# Design review: a nanobody against a WYL domain-containing protein

The starting design is a 118-residue nanobody that lays its CDRs and part of its framework across strands and loops of a WYL domain-containing protein from unclassified Nitrososphaerota.

Target sequence: MNTSIIRNAIANKEVIEFTYQGYPRVAEPHVYGIKAGKRKILVYQIGGLTSSGKIPDWRLVNIDEISGLRVIKDQKFAGPREYHEANYKDWDTVIASAK

Starting design: QVQLVESGGGLVQAGGSLRLSCAASGSTISDYHVGWYRQAPGKQRDFLAVILSDGDTTYADSVKGRFTISRDNAKNTAYLQMNSLKVEDTAVYYCAAVRPFSTSASYWGQGTQVTVSS

Backbone model:
């Protein structure tokens, strides 16, 4: 996995598309880091498919399981979203975060 | 808008084969990512296979080597070839489609039952 694409998409607030657990997803990448010893990205899924059927919603994604990663050049997001991150706190390391 | 209709489900003996079809209308299927999923009673929906609009395919480990996803653009249809079926493959099978790079709504078929008897 080329993590520079993810870090740049977070810094530039660019929407990405990727496949995760067999579901193509369109999402805003918000945080990339180490959580519970694994490389993860916190995304806000705004399109595509999901097993739960809830879109939009937050997804915590194991970066080593994503494929087909592409940046959608003409789609940006506004930046951090207002929410409580109780379920997504306690990162071991934050490598990149949307500002 | 695309409409998806699955067919090809039914009762089959363990070790047998089925081919599921996902016929699309209202749009060109090759413009979409298309996937096959299944759900058994009381379980979460499982991913099986996906073919992206550019032709790339991905399979769940549990079906790799037994299931093959394909599409026929001339017939506007995606397929799931299922070989070496096992009792645990019993489920309702769904096809789904979504446009690449889009926040548009996803489209799902109504599902087709596959029952594998021992």
């Amino acid at each position: 996995m080329n993590t520079s694409i993810i870090r740049n998409a977070i810094a530039n607030k660019e929407v990405i598309e990727f496949t995760y657990q067999g579901y193509p997803r369109v999402a805003e990448p918000h945080v990339y880091g180490i959580k519970a010893g694994k490389r993860k990205i916190l995304v806000y899924q705004i399109g595509g498919l999901t097993s739960s059927g809830k879109i939009p919603d937050w997804r915590l994604v194991n970066i080593d399981e994503i494929s087909g990663l592409r940046v959608i050049k003409d789609q940006k997001f506004a930046g951090p979203r207002e929410y409580h991150e109780a379920n997504y706190k306690d990162w071991d390391t934050v490598i990149a975060s949307a500002k | 808008q695309v409409q998806l209709v699955e067919s090809g489900g039914g009762l089959v003996q363990a070790g047998g084969s089925l081919r599921l079809s996902c016929a699309a209308s209202g749009s060109t299927i090759s413009d979409y990512h298309v996937g096959w999923y299944r759900q058994a009673p009381g379980k979460q929906r499982d991913f099986l296979a996906v073919i992206l609009s550019d032709g790339d395919t991905t399979y769940a480990d549990s079906v790799k080597g037994r299931f093959t996803i394909s599409r026929d653009n001339a017939k506007n249809t995606a397929y799931l070839q299922m070989n070496s079926l096992k009792v645990e493959d019993t489920a309702v099978y769904y096809c789904a489609a979504v446009r690449p790079f889009s926040t548009s709504a996803s489209y799902w078929g109504q599902g087709t039952q596959v029952t594998v008897s021992s």

Structures and effects on binding are all computational predictions, and none is measured. Numbering runs sequentially along each chain and follows no antibody scheme.

The binder gathers Tyr37, Ala96, Val98, Ser106 and Trp108 around the target's Leu49. Its His33, Tyr37, Phe47 and Val50 cover the target stretch from Gln21 to Pro24. In CDR3, Phe101 lies against target Glu17, Arg70 and Ile72, while Asp54 in CDR2 forms a salt bridge with that arginine. Each trial is compared with the baseline, the best design up to that point.

## Trial 1: F101L

The binder's Phe101 rests against target Glu17, Arg70 and Ile72, with a backbone hydrogen bond to Glu17. Introducing F101L is predicted to raise binding, and the variant becomes the baseline. Leucine keeps those contacts, and binder Phe47 and Ser106 gain packing on target Tyr23 and Gly48, respectively, though the Asp54 salt bridge is lost. A smaller side chain may let the loop settle better.

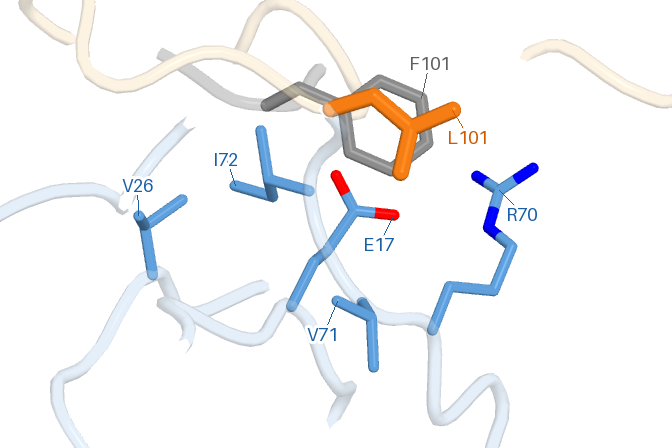
F101L, with the old side chain gray, the new one orange, and target residues including Glu17, Arg70 and Ile72 blue. Throughout, dashed lines are the polar contacts of just the one model drawn; some don't hold up in repeat predictions, and the text doesn't count them.

## Trial 2: L52M, L101D and T103I

In the binder, Leu52 of CDR2 grazes target Thr19, Leu101 lies by target Glu17, Arg70 and Ile72, and Thr103 meets target Gln75. Should the binder carry all three changes, its predicted affinity falls sharply. No reliable pose emerges. Aspartate may be repelled by Glu17, but the trial does not separate the changes.

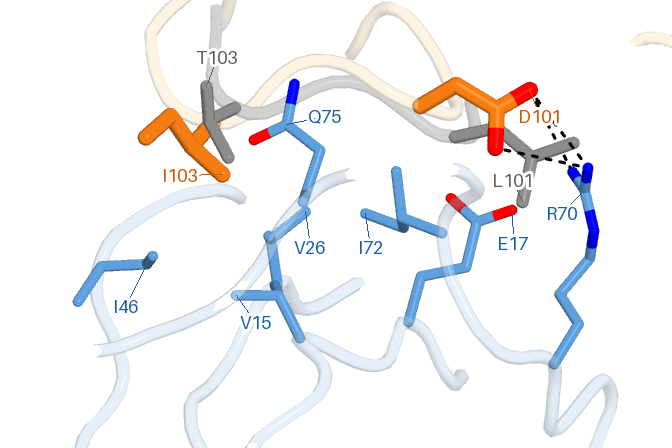
L101D and T103I near target Glu17, Ile46, Arg70 and Gln75.

## Trial 3: L101T

A small polar side chain replaces binder Leu101, which contacts target Glu17, Arg70 and Ile72. L101T is expected to leave binding about as it is, so leucine stays. Threonine loses the backbone bond and only brushes target Val26, Ile72 and Gln75. Its neighbours may compensate, since Pro100 now meets target Glu17 and Ser102 hydrogen-bonds to target Gln75.

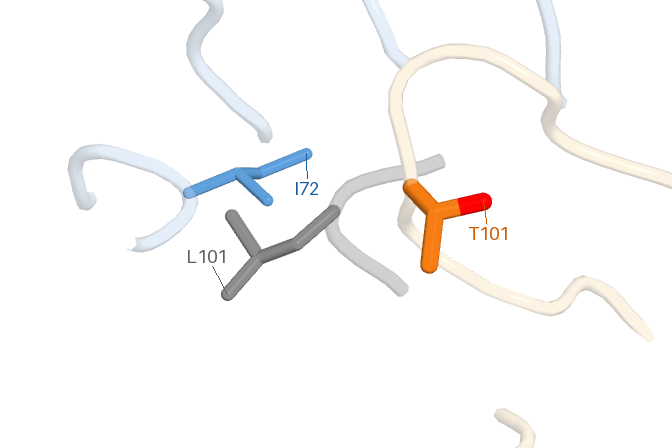
L101T beside target Ile72, with the old binder laid onto the new pose.

## Trial 4: V50P, V98Q and S106A

Binder Val50 skims target Gly22 and Pro24, Val98 presses on target Pro24, Gly48 and Leu49, and Ser106 touches the latter two, hydrogen-bonding to the Gly48 backbone. The computed result for these changes is much weaker binding. The complex has no dependable pose. Proline could distort the CDR2 strand, and glutamine would put a polar group into a hydrophobic contact, but neither is tested alone.

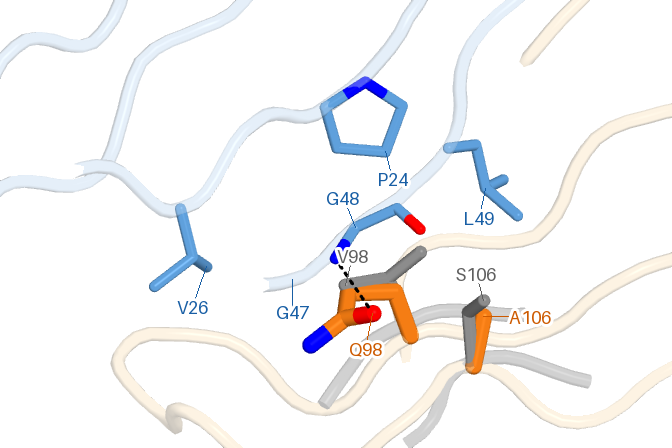
V98Q and S106A with target Pro24, Gly48 and Leu49.

## Trial 5: P100I

Pro100 in CDR3 makes only light contact with target Glu17 and Arg70. Predicted binding by the P100I variant trails that of the baseline. Isoleucine packs against Glu17, but binder Leu101 loses its backbone bond to that residue, and binder Gln44 and Phe47 lose contact with target Ser52 and Tyr23, respectively. Proline's restricted backbone may help shape the loop.

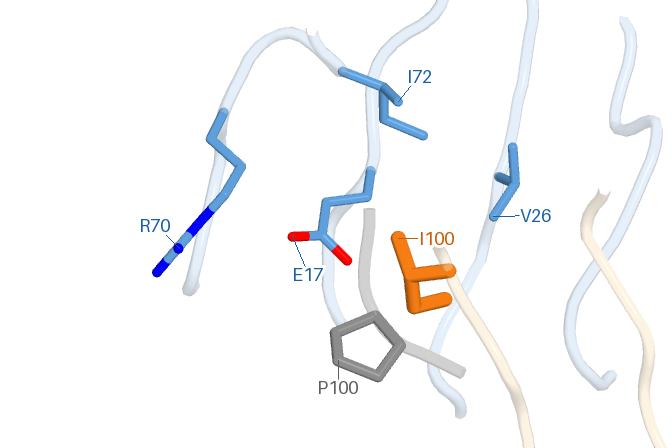
P100I with target Glu17, Val26, Arg70 and Ile72.

## Trial 6: V50H, V98S and S102V

Binder Val50 and Val98 both border target Pro24, with Val98 also covering Gly48 and Leu49, while binder Ser102 grazes target Val26 and Ile72. Introducing these changes is predicted to lower binding greatly. The binder cannot be placed with confidence. Losing the hydrophobic contact of Val98 is a plausible cause, though the other changes may contribute.

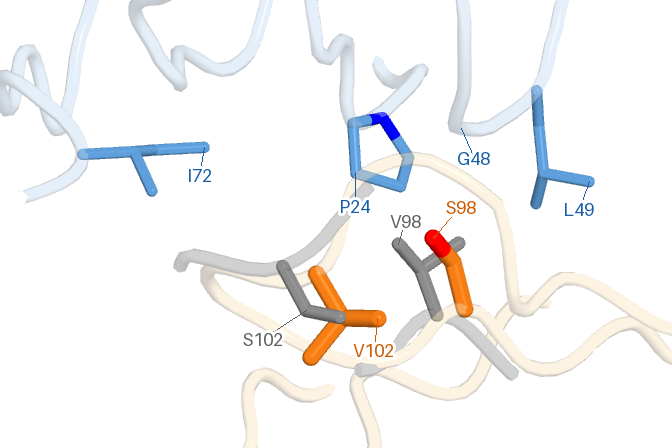
V98S and S102V with target Pro24, Gly48, Leu49 and Ile72.

## Trial 7: L52K

Leu52 in CDR2 only just reaches target Thr19. Should the binder carry L52K, its modelled affinity drops steeply. Lysine hydrogen-bonds to Thr19, but binder Tyr37, Gln44 and Ser106 lose their respective bonds to target Gly22, Ser52 and Gly48. Accommodating a long, charged side chain here seems to disturb the wider interface, at a cost the local bond cannot repay.

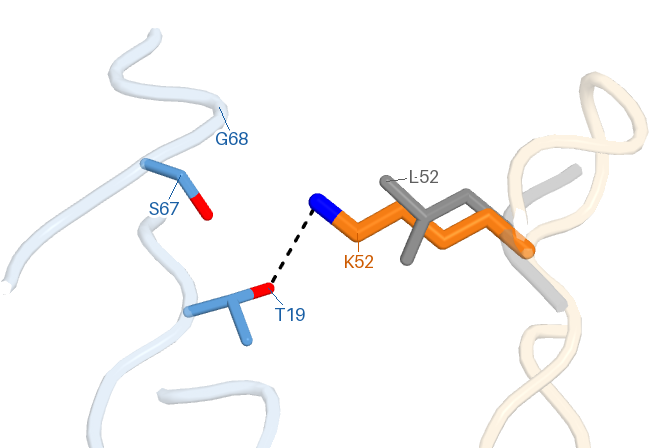
L52K near target Thr19, Ser67 and Gly68.

## Trial 8: S102R

Ser102 in CDR3 sits lightly against target Val26 and Ile72. S102R is expected to weaken binding. Arginine reaches target Ile46 and forms hydrogen bonds with Gln75 and the Lys76 backbone, and the pose shifts. The binder regains its Asp54 salt bridge but loses other contacts, including Leu101's bond to target Glu17. The bulky residue may force a poorer overall fit.

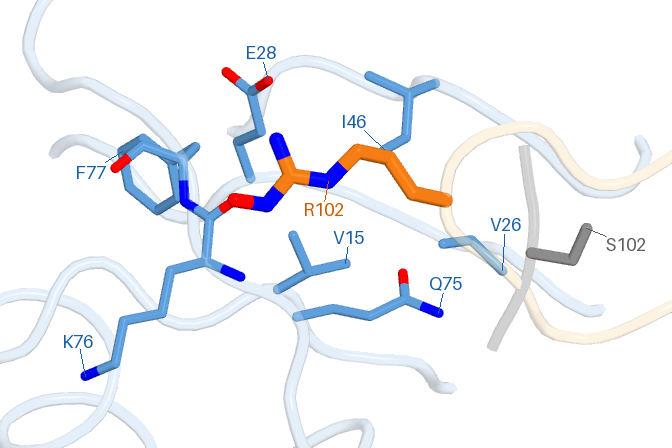
S102R with target Ile46, Gln75 and Lys76, the old binder superimposed on the new pose.

## Trial 9: T103D

Thr103 in CDR3 leans on target Gln75. For T103D, the computation gives far weaker binding. There is no trustworthy pose to inspect. With target Val15, Val26 and Ile46 nearby, a likely explanation is the cost of stripping water from a carboxylate in largely nonpolar surroundings.

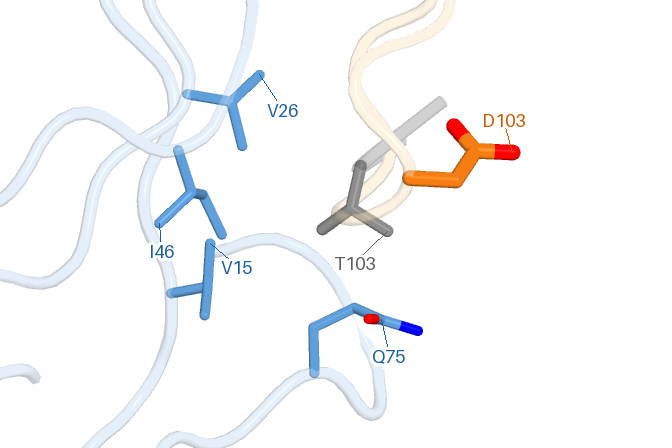
T103D with target Val15, Val26, Ile46 and Gln75.

## Trial 10: L101V

This change shortens binder Leu101, which lies against target Glu17, Arg70 and Ile72. Predicted binding by the L101V variant resembles that of the baseline, which is retained. Like threonine, valine gives up the backbone bond and most packing, while binder Pro100 and Ser102 pick up target Glu17 and Gln75, respectively. Leucine's contacts appear to be replaceable.

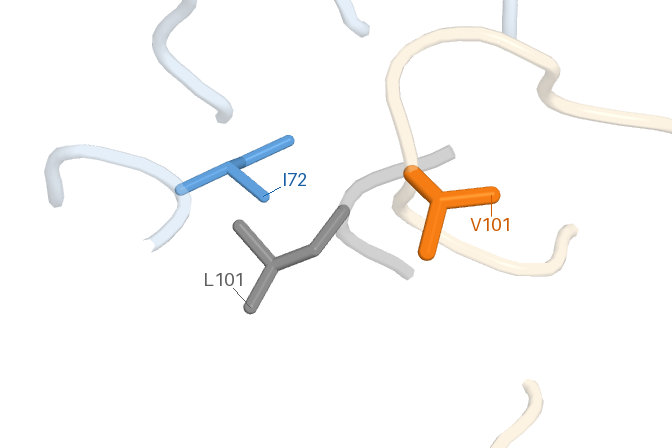
L101V beside target Ile72, with the old binder overlaid on the new pose.

## Trial 11: A96L

Ala96, at the base of CDR3, touches target Leu49. Introducing A96L is predicted to lower binding severely. No convincing pose results. Alanine's methyl group probably leaves just enough room for Leu49, so a larger side chain would crowd it despite being hydrophobic.

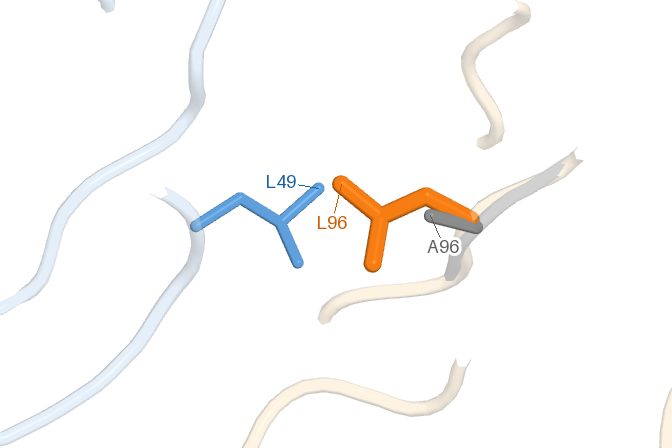
A96L and target Leu49, with the variant laid onto the earlier design's pose.

## Trial 12: L52S, R99S and S106D

Binder Leu52 and Arg99 brush target Thr19 and Glu17, respectively, and binder Ser106 contacts target Gly48 and Leu49. Should the binder carry these changes, its computed affinity falls a long way. Its placement becomes uncertain. Removing a positive charge near Glu17 or setting a carboxylate against the Gly48 backbone could each hurt, but their shares are unknown.

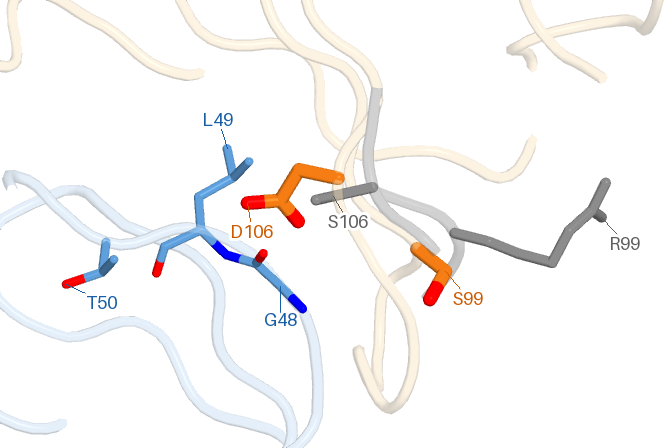
S106D and R99S with target Gly48, Leu49 and Thr50, the variant overlaid on the earlier design's pose.

## Trial 13: S104K

Ser104 in CDR3 has no persistent contact with the target. S104K is expected to improve binding, and it joins F101L in the baseline. Lysine finds no steady partner either, and binder Gln44 loses its hydrogen bond to target Ser52. The contacts do not explain the gain.

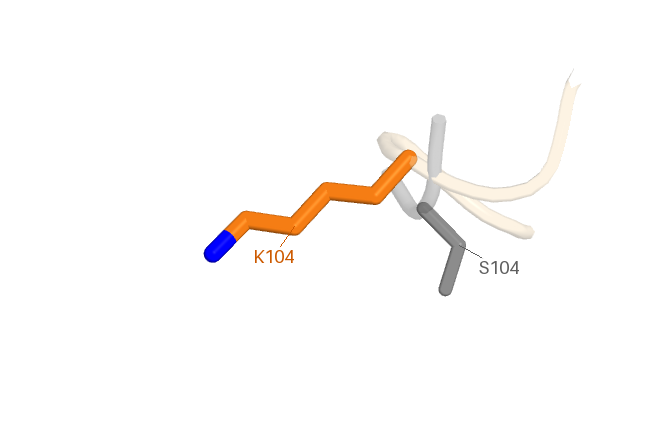
S104K, with no target residue close enough to be drawn.

## Trial 14: L101Y

Binder Leu101 now packs against target Arg70 and Ile72 and bonds through its backbone to Glu17. The computed effect of L101Y is much weaker binding. Tyrosine lies against Arg70 and hydrogen-bonds to it, but loses Glu17 and Ile72. Taken with the earlier phenylalanine, this suggests that an aromatic ring fits poorly here.

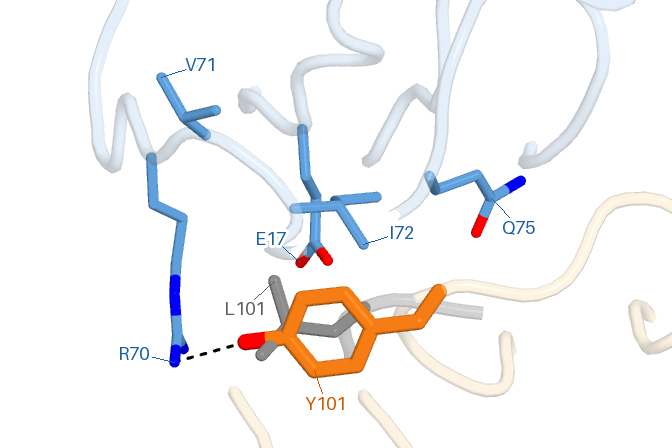
L101Y among target Glu17, Arg70, Ile72 and Gln75.

## Trial 15: T103P, A105K and S106G

In CDR3, Thr103 touches target Ile46 and Gln75, Ala105 has no stable partner, and Ser106 hydrogen-bonds to the backbone of target Gly48. Predicted binding by this variant surpasses that of the baseline, and all three changes are carried forward.

Pro103 rests on target Ile46, and Lys105 reaches target Ile55. Binder Gly106 and Lys104 both form backbone-to-backbone hydrogen bonds with Gly48. Binder Trp108 gains target Tyr23, while Tyr37 loses its packing on target Leu49. Proline's rigidity and glycine's freedom may together bring the main chains into register, though no single change can be credited.

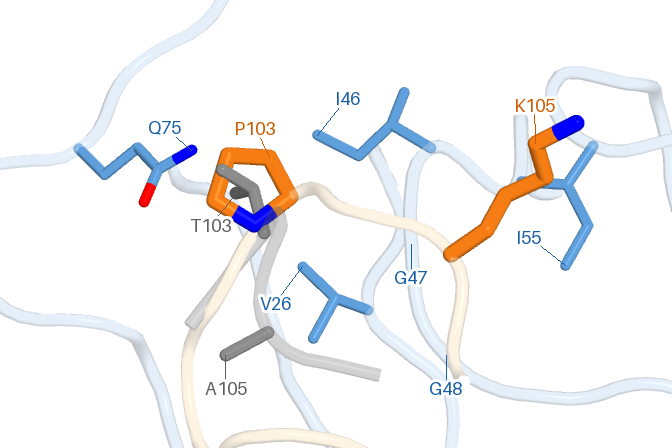
T103P and A105K with target Ile46, Gly48, Ile55 and Gln75.

## Trial 16: L101G

This change removes the side chain of binder Leu101 from target Glu17, Arg70 and Ile72. Introducing L101G is predicted to raise binding, and it enters the baseline. Glycine gives up the packing, keeps the backbone bond to Glu17 and adds one to target Gln75. In this version of the loop, backbone placement seems to matter more than side-chain burial, consistent with the earlier tolerance of threonine and valine.

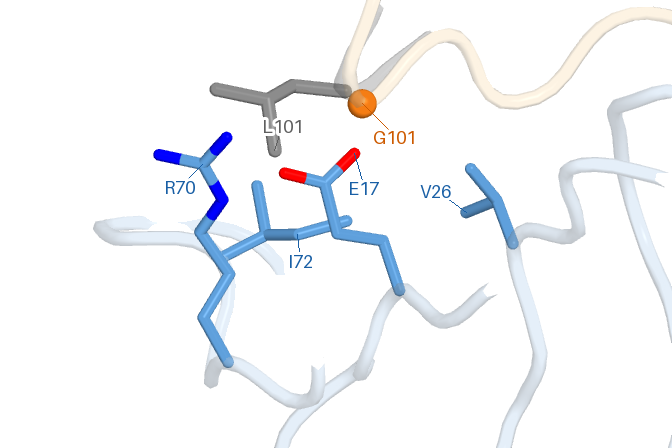
L101G with target Glu17, Val26, Arg70 and Ile72.

## Trial 17: S102V

Binder Ser102 now grazes target Val26, Gly47 and Gly48. Should the binder carry S102V, its predicted affinity falls, so serine stays. Valine itself makes little contact. Binder Pro103 gains target Gln75 and Lys105 bonds to the target's Ile55 backbone, but binder Gly101 loses its Gln75 bond and Val50 leaves target Pro24. A β-branched residue may constrain the loop unfavourably.

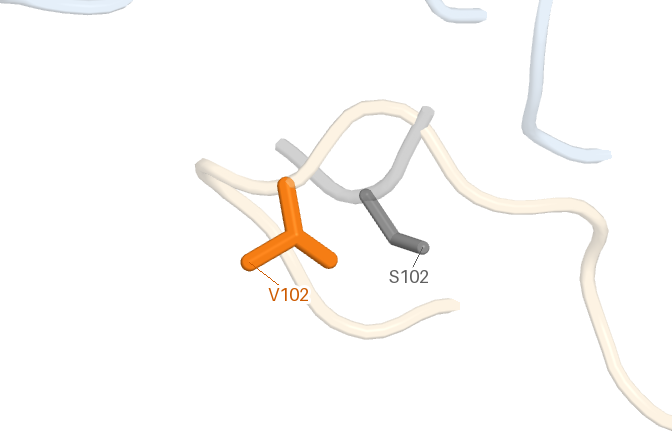
S102V, with no target residue near enough to be shown.

## The resulting design

The best design carries F101G, T103P, S104K, A105K and S106G, all in CDR3. It is predicted to bind far better than the starting design, and its interface is modelled with confidence.

Final sequence: QVQLVESGGGLVQAGGSLRLSCAASGSTISDYHVGWYRQAPGKQRDFLAVILSDGDTTYADSVKGRFTISRDNAKNTAYLQMNSLKVEDTAVYYCAAVRPGSPKKGYWGQGTQVTVSS

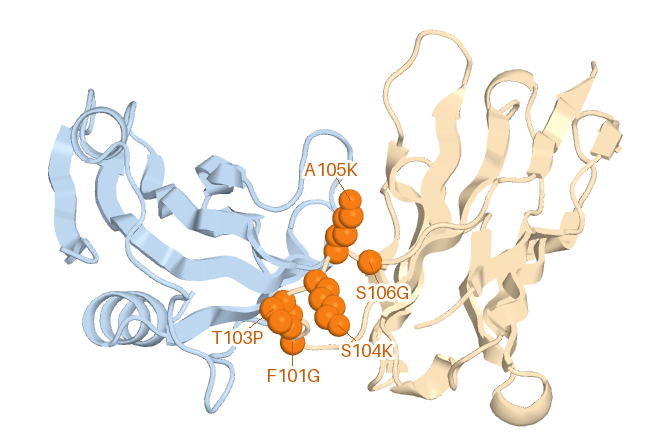
The whole final complex, with the target pale blue, the binder pale orange and side chains that differ from the start as orange spheres.

## What this target wants from a binder

The predictions favour a hydrophobic cradle for target Leu49, built from binder Tyr37, Ala96, Val98 and Trp108, with position 96 kept small. Binder His33, Tyr37, Phe47 and Val50 cover target Gln21 to Pro24, and Tyr37 hydrogen-bonds to the Gly22 backbone. The aromatic residues in these groups are never varied and the valines change only in combinations, so the case for them rests mainly on contacts.

Along CDR3, the predictions favour backbone hydrogen bonds: from Gly101 to target Glu17 and Gln75, and from Lys104 and Gly106 to target Gly48. Pro103 and Lys105 add packing on target Ile46 and Ile55, respectively, while binder Pro100 and Ser102 fare better than the replacements tried.

On the binder, the predictions disfavour aromatic rings at 101, leucine at 96, arginine or valine at 102, aspartate at 103 and lysine at 52. They favour keeping the whole interface seated over adding a local hydrogen bond or salt bridge that displaces other contacts.